# Side-chain substitutions in a minibinder against a bacterial pyrophosphokinase

The target was 2-amino-4-hydroxy-6-hydroxymethyldihydropteridine pyrophosphokinase from Pseudomonadota: MRAPVLAYIGLGANLGAPVAALQNALAALAALPQCTLLRHSALYGSTPVDSSGPDYVNAVAELSTTLTAPALLQALQQLEQGAGRERPYRNAPRTLDLDLLLFGGATIHSPTLTVPHPRMRERAFVLLPLAELLPAHFNAADLAAVQGQSIWRMAG

The starting design was a 69-residue minibinder: NYYGVKMAKRKKAKRKIKQALNNSRASRKDKLELGKNVAKVYKKQMKGDKEFVKELDRIIKAIEKLEKQ

A model of the two together, with the target as the first chain:
């Protein structure tokens, strides 16, 4: 038997109806076997940093899970595939991105997975929603480092 | 057996929908949206169970009425 772990999932989309895509993804996460969706952040809008595509909508979800990290990653990849994940050209709009940010207190370095996620402190669209759920894990310097990135907290 | 597995799947789906609707950390609006969308996820997953799909449709419609109140 596996003890439950708190996992933090980054969600992002900028293709078509990105708010609906994130709402559907949150429901899909809540429906995963061996998982319970405990909370999620507000939705955040952001302008693409390294591309000219449509604005992104991002959020973070907190899951309680008894899945292993590889099994959870596989489940996330299946949800992305179900949403029509394609990158036909550089910086093409994304239907849905799901990233494993944190998996309990674990440090994981494998060919397919790095946890804690290597860039979670570098991107406002990850850091701000994650800090909403974990305010004690981030300090003023962390927030200042992403201060220049275009991001806004969406209503609701 | 097949019948028992089918009933267990229905029970699990209802439990997940109730968990979304009863989330004490979420606003009324967020609970209703999540519960509705979880029900829609199960409607797709269990499309071969036509009687349960009808029940899920009734649940979704009930949630939609509550959203308009």
């Amino acid at each position: 038997m596996r003890a439950p772990v708190l996992a933090y999932i980054g969600l992002g989309a900028n293709l078509g109806a990105p708010v609906a895509a994130l709402q559907n993804a949150l429901a899909a996460l809540a429906a995963l076997p061996q998982c319970t969706l405990l909370r999620h952040s507000a939705l955040y809008g952001s302008t693409p940093v390294d591309s000219s595509g449509p604005d992104y909508v991002n959020a973070v979800a907190e899951l309680s899970t008894t899945l292993t990290a590889p099994a959870l990653l596989q489940a996330l990849q299946q949800l992305e595939q179900g949403a029509g994940r394609e990158r036909p050209y550089r910086n093409a709009p994304r239907t849905l991105d799901l990233d494993l940010l944190l998996f309990g207190g674990a440090t994981i370095h494998s060919p397919t997975l790095t946890v804690p996620h290597p860039r979670m402190r570098e991107r406002a669209f990850v850091l701000l929603p994650l800090a909403e759920l974990l305010p004690a894990h981030f300090n003023a310097a962390d927030l200042a480092a992403v201060q220049g990135q275009s991001i806004w907290r969406m209503a609701g | 057996n097949y019948y028992g597995v089918k009933m267990a799947k229905r029970k699990k789906a209802k439990r997940k929908i109730k968990q979304a609707l009863n989330n004490s950390r979420a606003s009324r609006k967020d609970k209703l949206e999540l519960g509705k969308n979880v029900a829609k996820v199960y409607k797709k997953q269990m499309k071969g169970d036509k009687e349960f799909v009808k029940e899920l449709d009734r649940i979704i419609k009930a949630i939609e009425k509550l959203e308009k109140q």

The site comprised an alanine-rich target helix (Q23 to A31), a short loop (L32 and P33) and strand residues C35 to H40, with E62 nearby. From binder helix 1, K16 hydrogen-bonded to the backbone of target A30, L32 and C35. In the binder's loop, N23 bonded to the backbone of target L38, and R25 lay against target R39. On binder helix 2, L34 met target L26, A27 and L37, while binder V38 and V41 covered target A27. Binder Y42 rested on target A31 and bonded to its backbone.

All structures and changes in binding described here were predicted by computation, not measured.

## 1. N37S

The call for N37S was that predicted binding fell sharply. Binder N37, on helix 2, had only grazed target Q23, N24 and A27, yet with the shorter serine the binder could not be placed reliably. Such light contacts did not explain so large a loss.

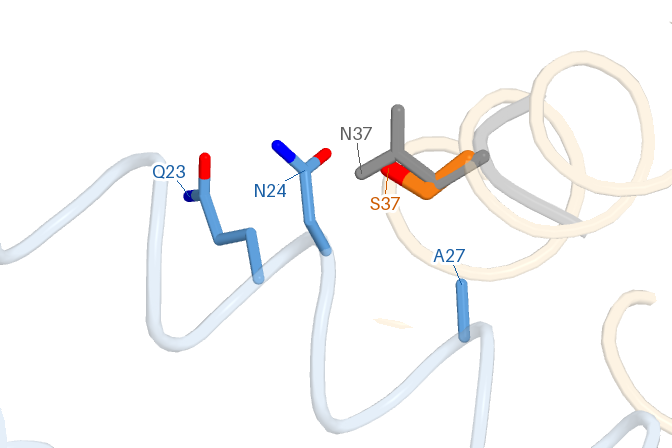
N37S beside target Q23, N24 and A27, with the old side chain gray, the new one orange and target residues blue. In every panel, a dashed line is a polar contact in that particular model; the description keeps to bonds found in a majority of the models.

## 2. K16T and L34E

The K16T, L34E variant gave a large loss of predicted affinity, and no dependable model of the complex. Threonine was probably too short for lysine's backbone hydrogen bonds, and glutamate brought charge to a nonpolar patch. Their effects could not be separated.

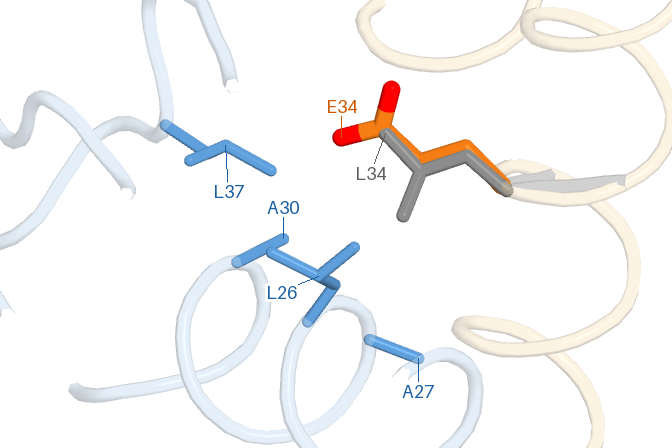
L34E, laid onto the earlier design's pose, with target L26, A27, A30 and L37.

## 3. N37I

The modelled interaction of the N37I variant lost much strength against the starting design, and its binding geometry was uncertain. A branched hydrophobic residue thus served no better than serine, suggesting a role for asparagine that its contacts did not reveal.

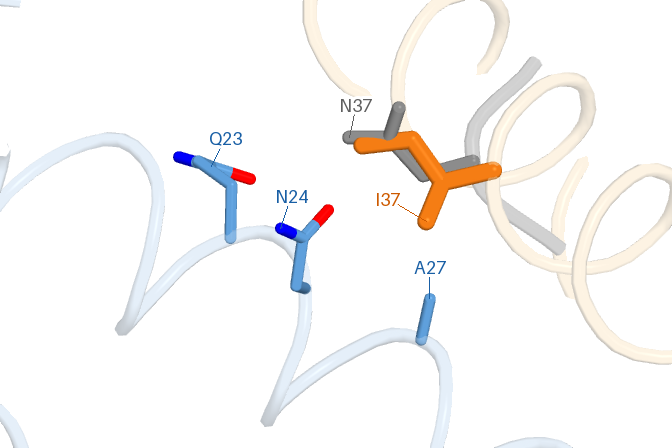
N37I beside target Q23, N24 and A27.

## 4. K16Y

For K16Y, predicted binding was far down. No convincing complex emerged. Lysine's flexible chain ends in an ammonium group that can donate hydrogen bonds to several carbonyls where the target helix ends, an arrangement that a rigid tyrosine presumably could not reproduce.

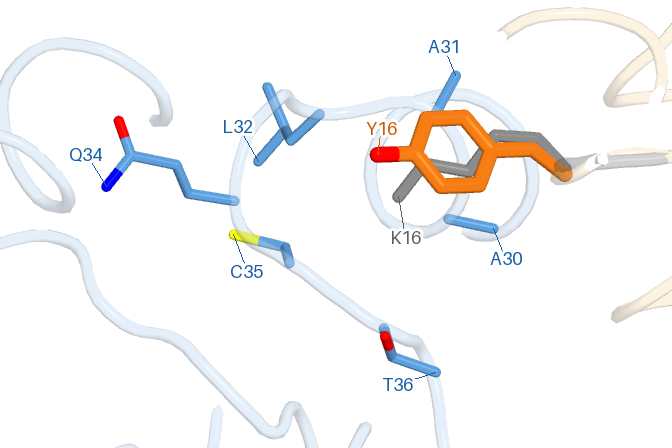
K16Y, superimposed on the earlier design's pose, near target A30, L32 and C35.

## 5. L34E and V41M

Combining L34E with V41M led to a large loss of computed affinity, leaving the binder's placement unresolved. Glutamate again replaced a leucine that had sat among target L26, A27 and L37. The cost of burying a charge made it the likelier cause, although it was not tested alone.

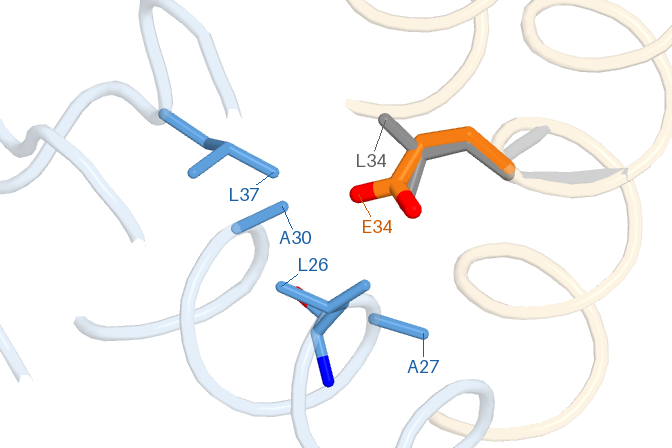
L34E, overlaid on the earlier design's pose, with target L26, A27, A30 and L37.

## 6. A26L and V41M

With A26L and V41M, the predicted interaction gained strength over the starting design. In the binder's loop, A26 had made no steady contact, whereas leucine lay against target R39. Methionine shifted the contact at binder position 41 from target A27 to A28 and A31. Binder E33 gained a hydrogen bond to target Q23, and binder K16 lost its bond to target A30. This became the best design so far.

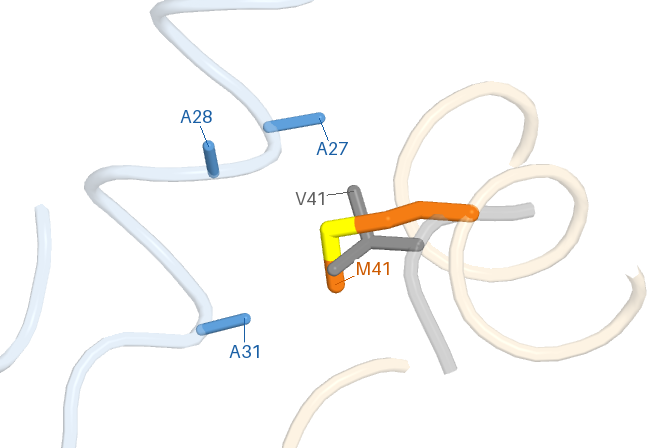
V41M with target A27, A28 and A31.

## 7. M41V

The call for the reversion M41V was a large rise in predicted binding. Valine returned to target A27, binder K16 and Y42 gained bonds to the backbone of target A30 and A31 respectively, and binder L26 reached target H40. The binder gave up its E33 hydrogen bond and a contact between L34 and target A30.

The compact valine probably let the helices seat better. This variant was carried forward, and because it differed from the start only by A26L, it isolated that leucine as beneficial.

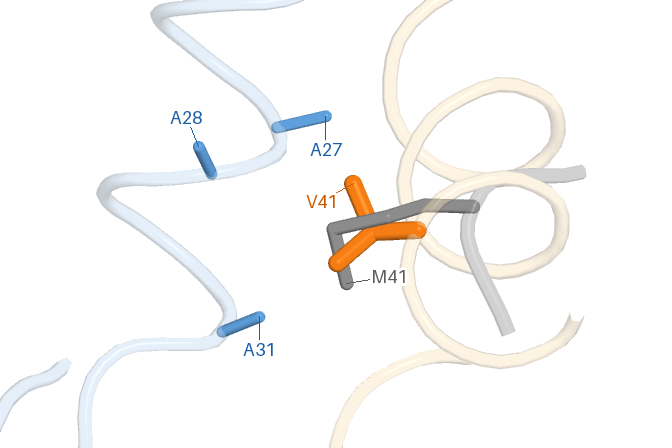
M41V with target A27, A28 and A31.

## 8. L34V

Variant L34V showed a large loss of predicted affinity. Leucine had spanned target L26, A27 and L37, but valine reached only the last of these, and the binder's loop lost contact with target H40. Hydrophobic character was apparently insufficient without leucine's reach.

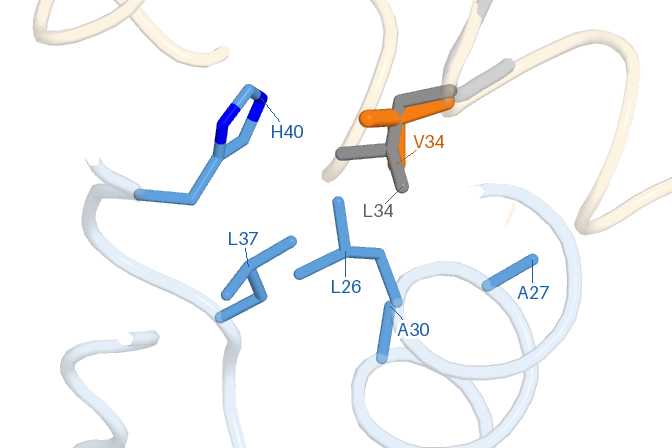
L34V among target L26, A27, A30, L37 and H40.

## 9. K29T and E33T

The modelled interaction of the K29T, E33T variant kept roughly the strength of the best design so far. On binder helix 2, T29 lost lysine's packing and backbone hydrogen bond at target G156, while T33 still lay against target Q23. The G156 contact therefore seemed dispensable. Neither substitution was retained.

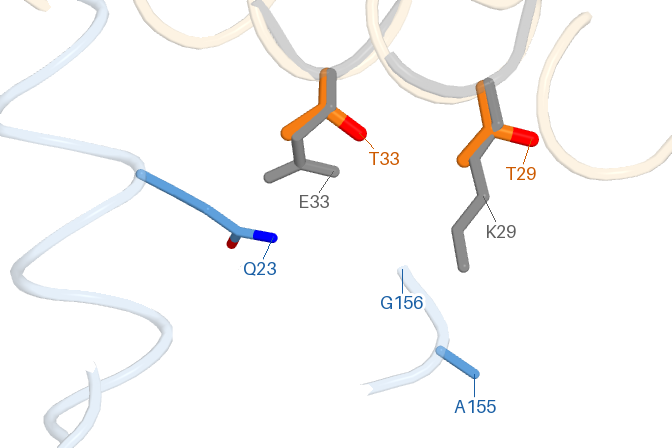
E33T and K29T with target Q23, A155 and G156.

## 10. K12F and Y42F

For K12F with Y42F, predicted binding was up. On binder helix 1, K12 had scarcely reached target P33, whereas phenylalanine packed against it, as aromatic rings often do with proline. Binder F42 stayed on target A31 without tyrosine's hydrogen bond, and binder L26 lost contact with target H40. The proline contact was a plausible source of the gain, but neither substitution was isolated. Both were carried forward.

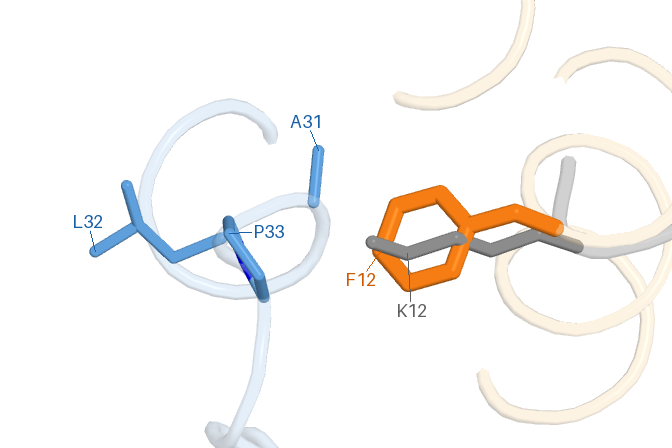
K12F beside target A31, L32 and P33.

## 11. Q19H and L26D

The Q19H, L26D variant produced a large drop in computed affinity. Histidine on binder helix 1 met target T36 more fully than glutamine had. However, binder D26 left target R39 and only brushed H40, and binder E33 lost target Q23. Aspartate formed no salt bridge with the arginine, suggesting that nonpolar packing suited this spot better, though H19 may have contributed to the loss.

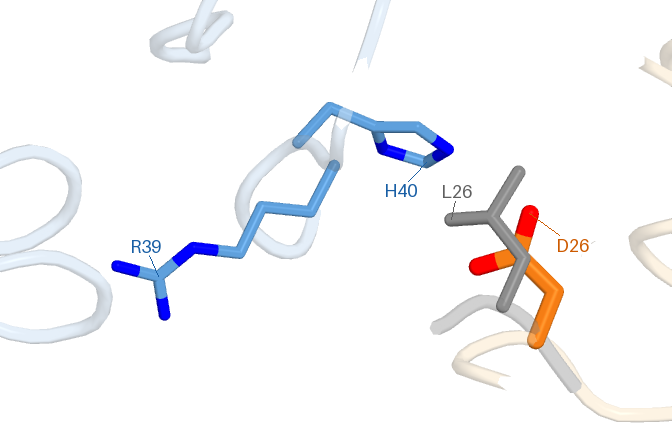
L26D with target R39 and H40.

## 12. R25G

With R25G, the predicted interaction about matched the best design so far. Binder R25 had formed a salt bridge with target E62 while lying against the like-charged R39. Glycine merely skimmed target L38 and R39, and binder L26 regained target H40. Lost attraction and relieved repulsion may have cancelled. Arginine was kept.

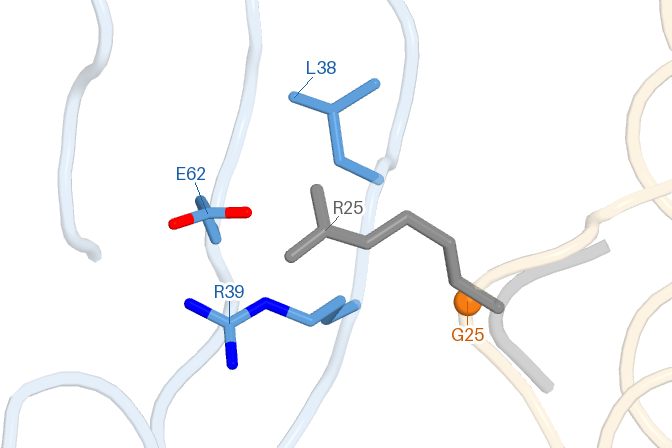
R25G near target L38, R39 and E62.

## 13. V38Y

The call for V38Y was a steep fall in predicted binding. Binder V38 had sat directly on target A27, and the variant yielded no trustworthy arrangement. The closely apposed helices probably left no room for a tyrosine ring.

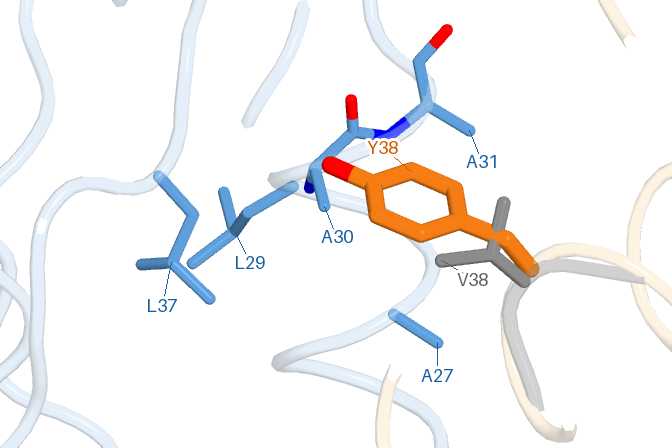
V38Y, laid onto the earlier design's pose, with target A27, A30, A31 and L37.

## 14. L26I and F42L

Pairing L26I with F42L gave approximate parity in predicted affinity. Binder I26 contacted target H40 as well as R39, binder L42 retained little of the ring's contact with target A31, and binder V41 gained target A28. Small gains and losses may have balanced, and the pair was not adopted.

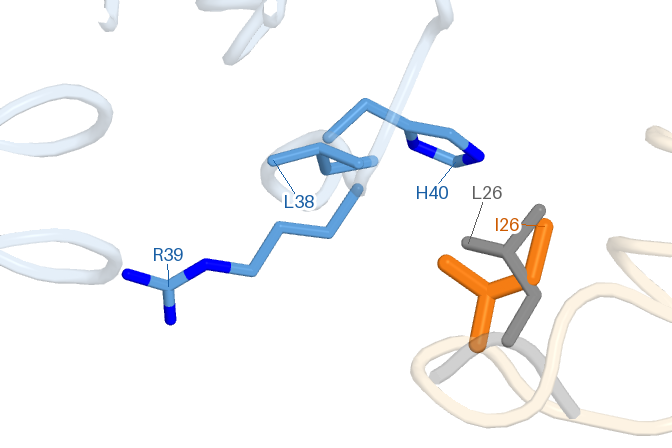
L26I with target L38, R39 and H40.

## 15. Q19M and N37I

The modelled interaction of the Q19M, N37I variant was far weaker than that of the best design so far. Both original residues had touched the target only lightly, and the new contacts could not be assigned reliably. N37I had been damaging alone, so little could be inferred about methionine.

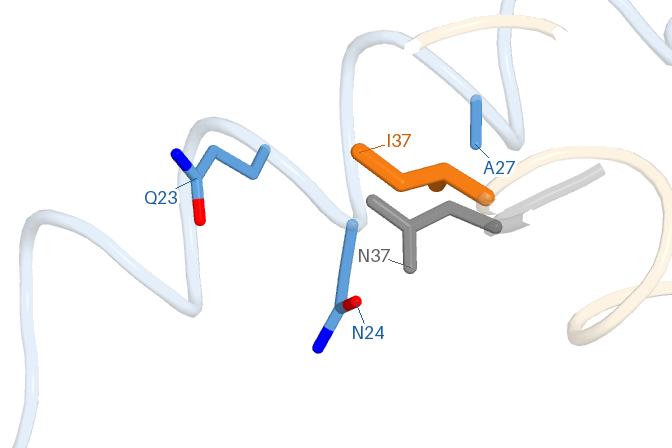
N37I near target Q23, N24 and A27.

## 16. L34Y and N37L

For L34Y with N37L, predicted binding was down heavily, with no well-defined complex. Tyrosine may have overfilled the space between the target's helix and strand, while leucine removed an asparagine already seen to be sensitive. Either could have accounted for the result.

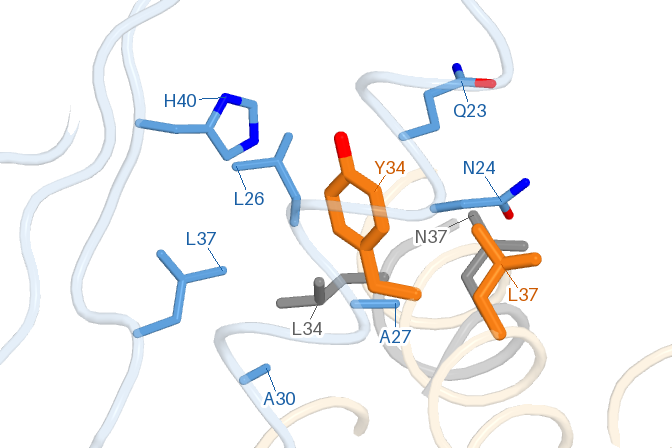
L34Y and N37L with target Q23, N24, L26, A27 and L37.

## 17. D30E

Variant D30E left computed affinity about level. On binder helix 2, the longer glutamate lay against target H40, which aspartate had only grazed. The added contact brought no evident benefit, and D30 was kept.

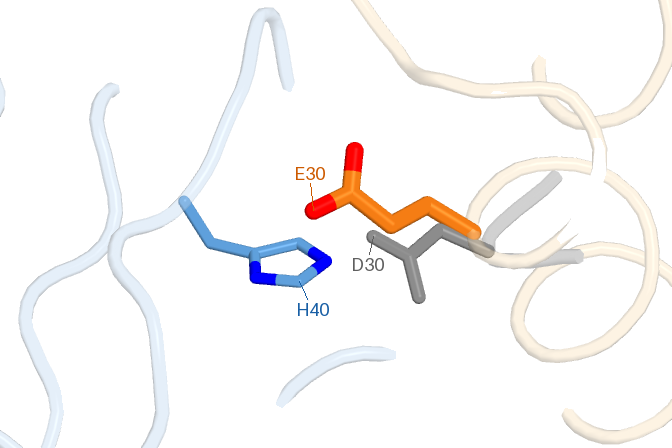
D30E beside target H40.

## 18. F12Y and D30T

With F12Y and D30T, the predicted interaction lost much strength against the best design so far. Binder Y12 exchanged packing against target P33 for hydrogen bonds to the backbone of A31 and L32. Binder T30, like aspartate, hardly met target H40. The hydroxyl may have drawn the ring off the proline, although an effect of threonine could not be excluded.

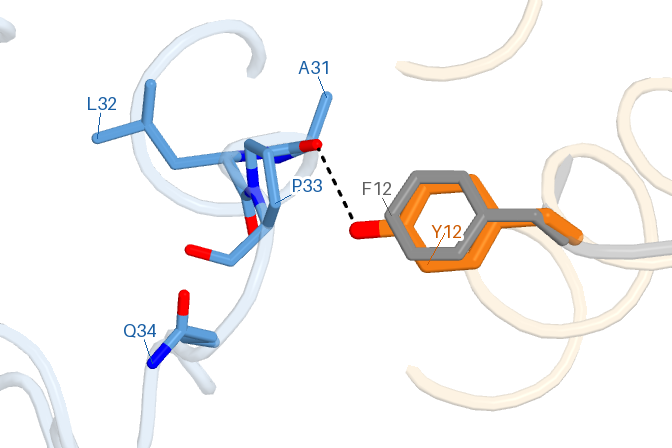
F12Y with target A31, L32, P33 and Q34.

## 19. R25K and E33S

The call for R25K with E33S was that predicted binding stayed essentially flat. Binder K25 remained against target R39 but lacked the salt bridge to E62. Binder S33 made less contact with target Q23, and binder L26 gained target H40. Neither original side chain appeared essential, and neither substitution was retained.

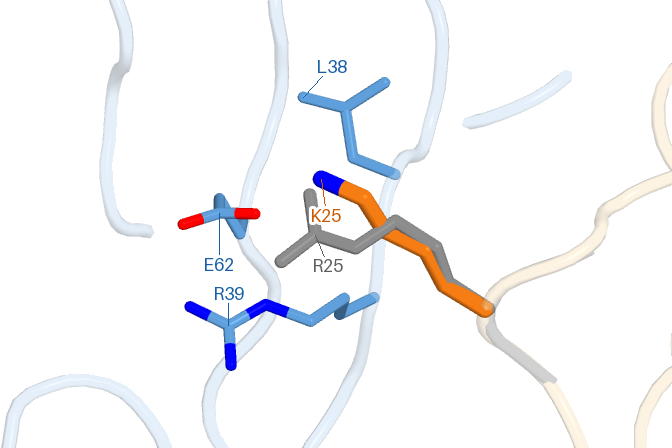
R25K near target L38, R39 and E62.

## The final design and the target's preferences

The best design overall was variant 10, which carried K12F, A26L and Y42F: NYYGVKMAKRKFAKRKIKQALNNSRLSRKDKLELGKNVAKVFKKQMKGDKEFVKELDRIIKAIEKLEKQ

Its interface was modelled with confidence, and it was predicted to bind far better than the starting design.

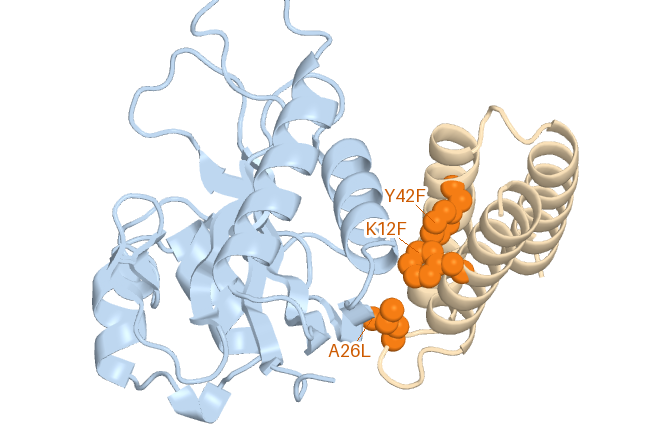
The final complex, with the target pale blue, the binder pale orange and side chains that differ from the start as orange spheres.

The predictions favored a closely fitted nonpolar face on binder helix 2, with leucine at position 34 spanning the target's helix and strand, and compact valines at 38 and 41 over target A27. They also favored two polar binder residues: K16, which bonded to the target backbone, and N37, whose importance its contacts left unexplained. At the edges they preferred leucine, or possibly isoleucine, at binder position 26 against target R39, and phenylalanines at 12 and 42, introduced together, against target P33 and A31.

Binder positions 25, 29 and 33 tolerated the changes tried, and position 30 accepted glutamate. The predictions argued against added bulk at 38 or 41, a shorter side chain at 34, and the tested replacements of K16 and N37. On the less certain evidence of paired substitutions, they also disfavored negative charge at 26 or 34 and tyrosine at 12 or 34.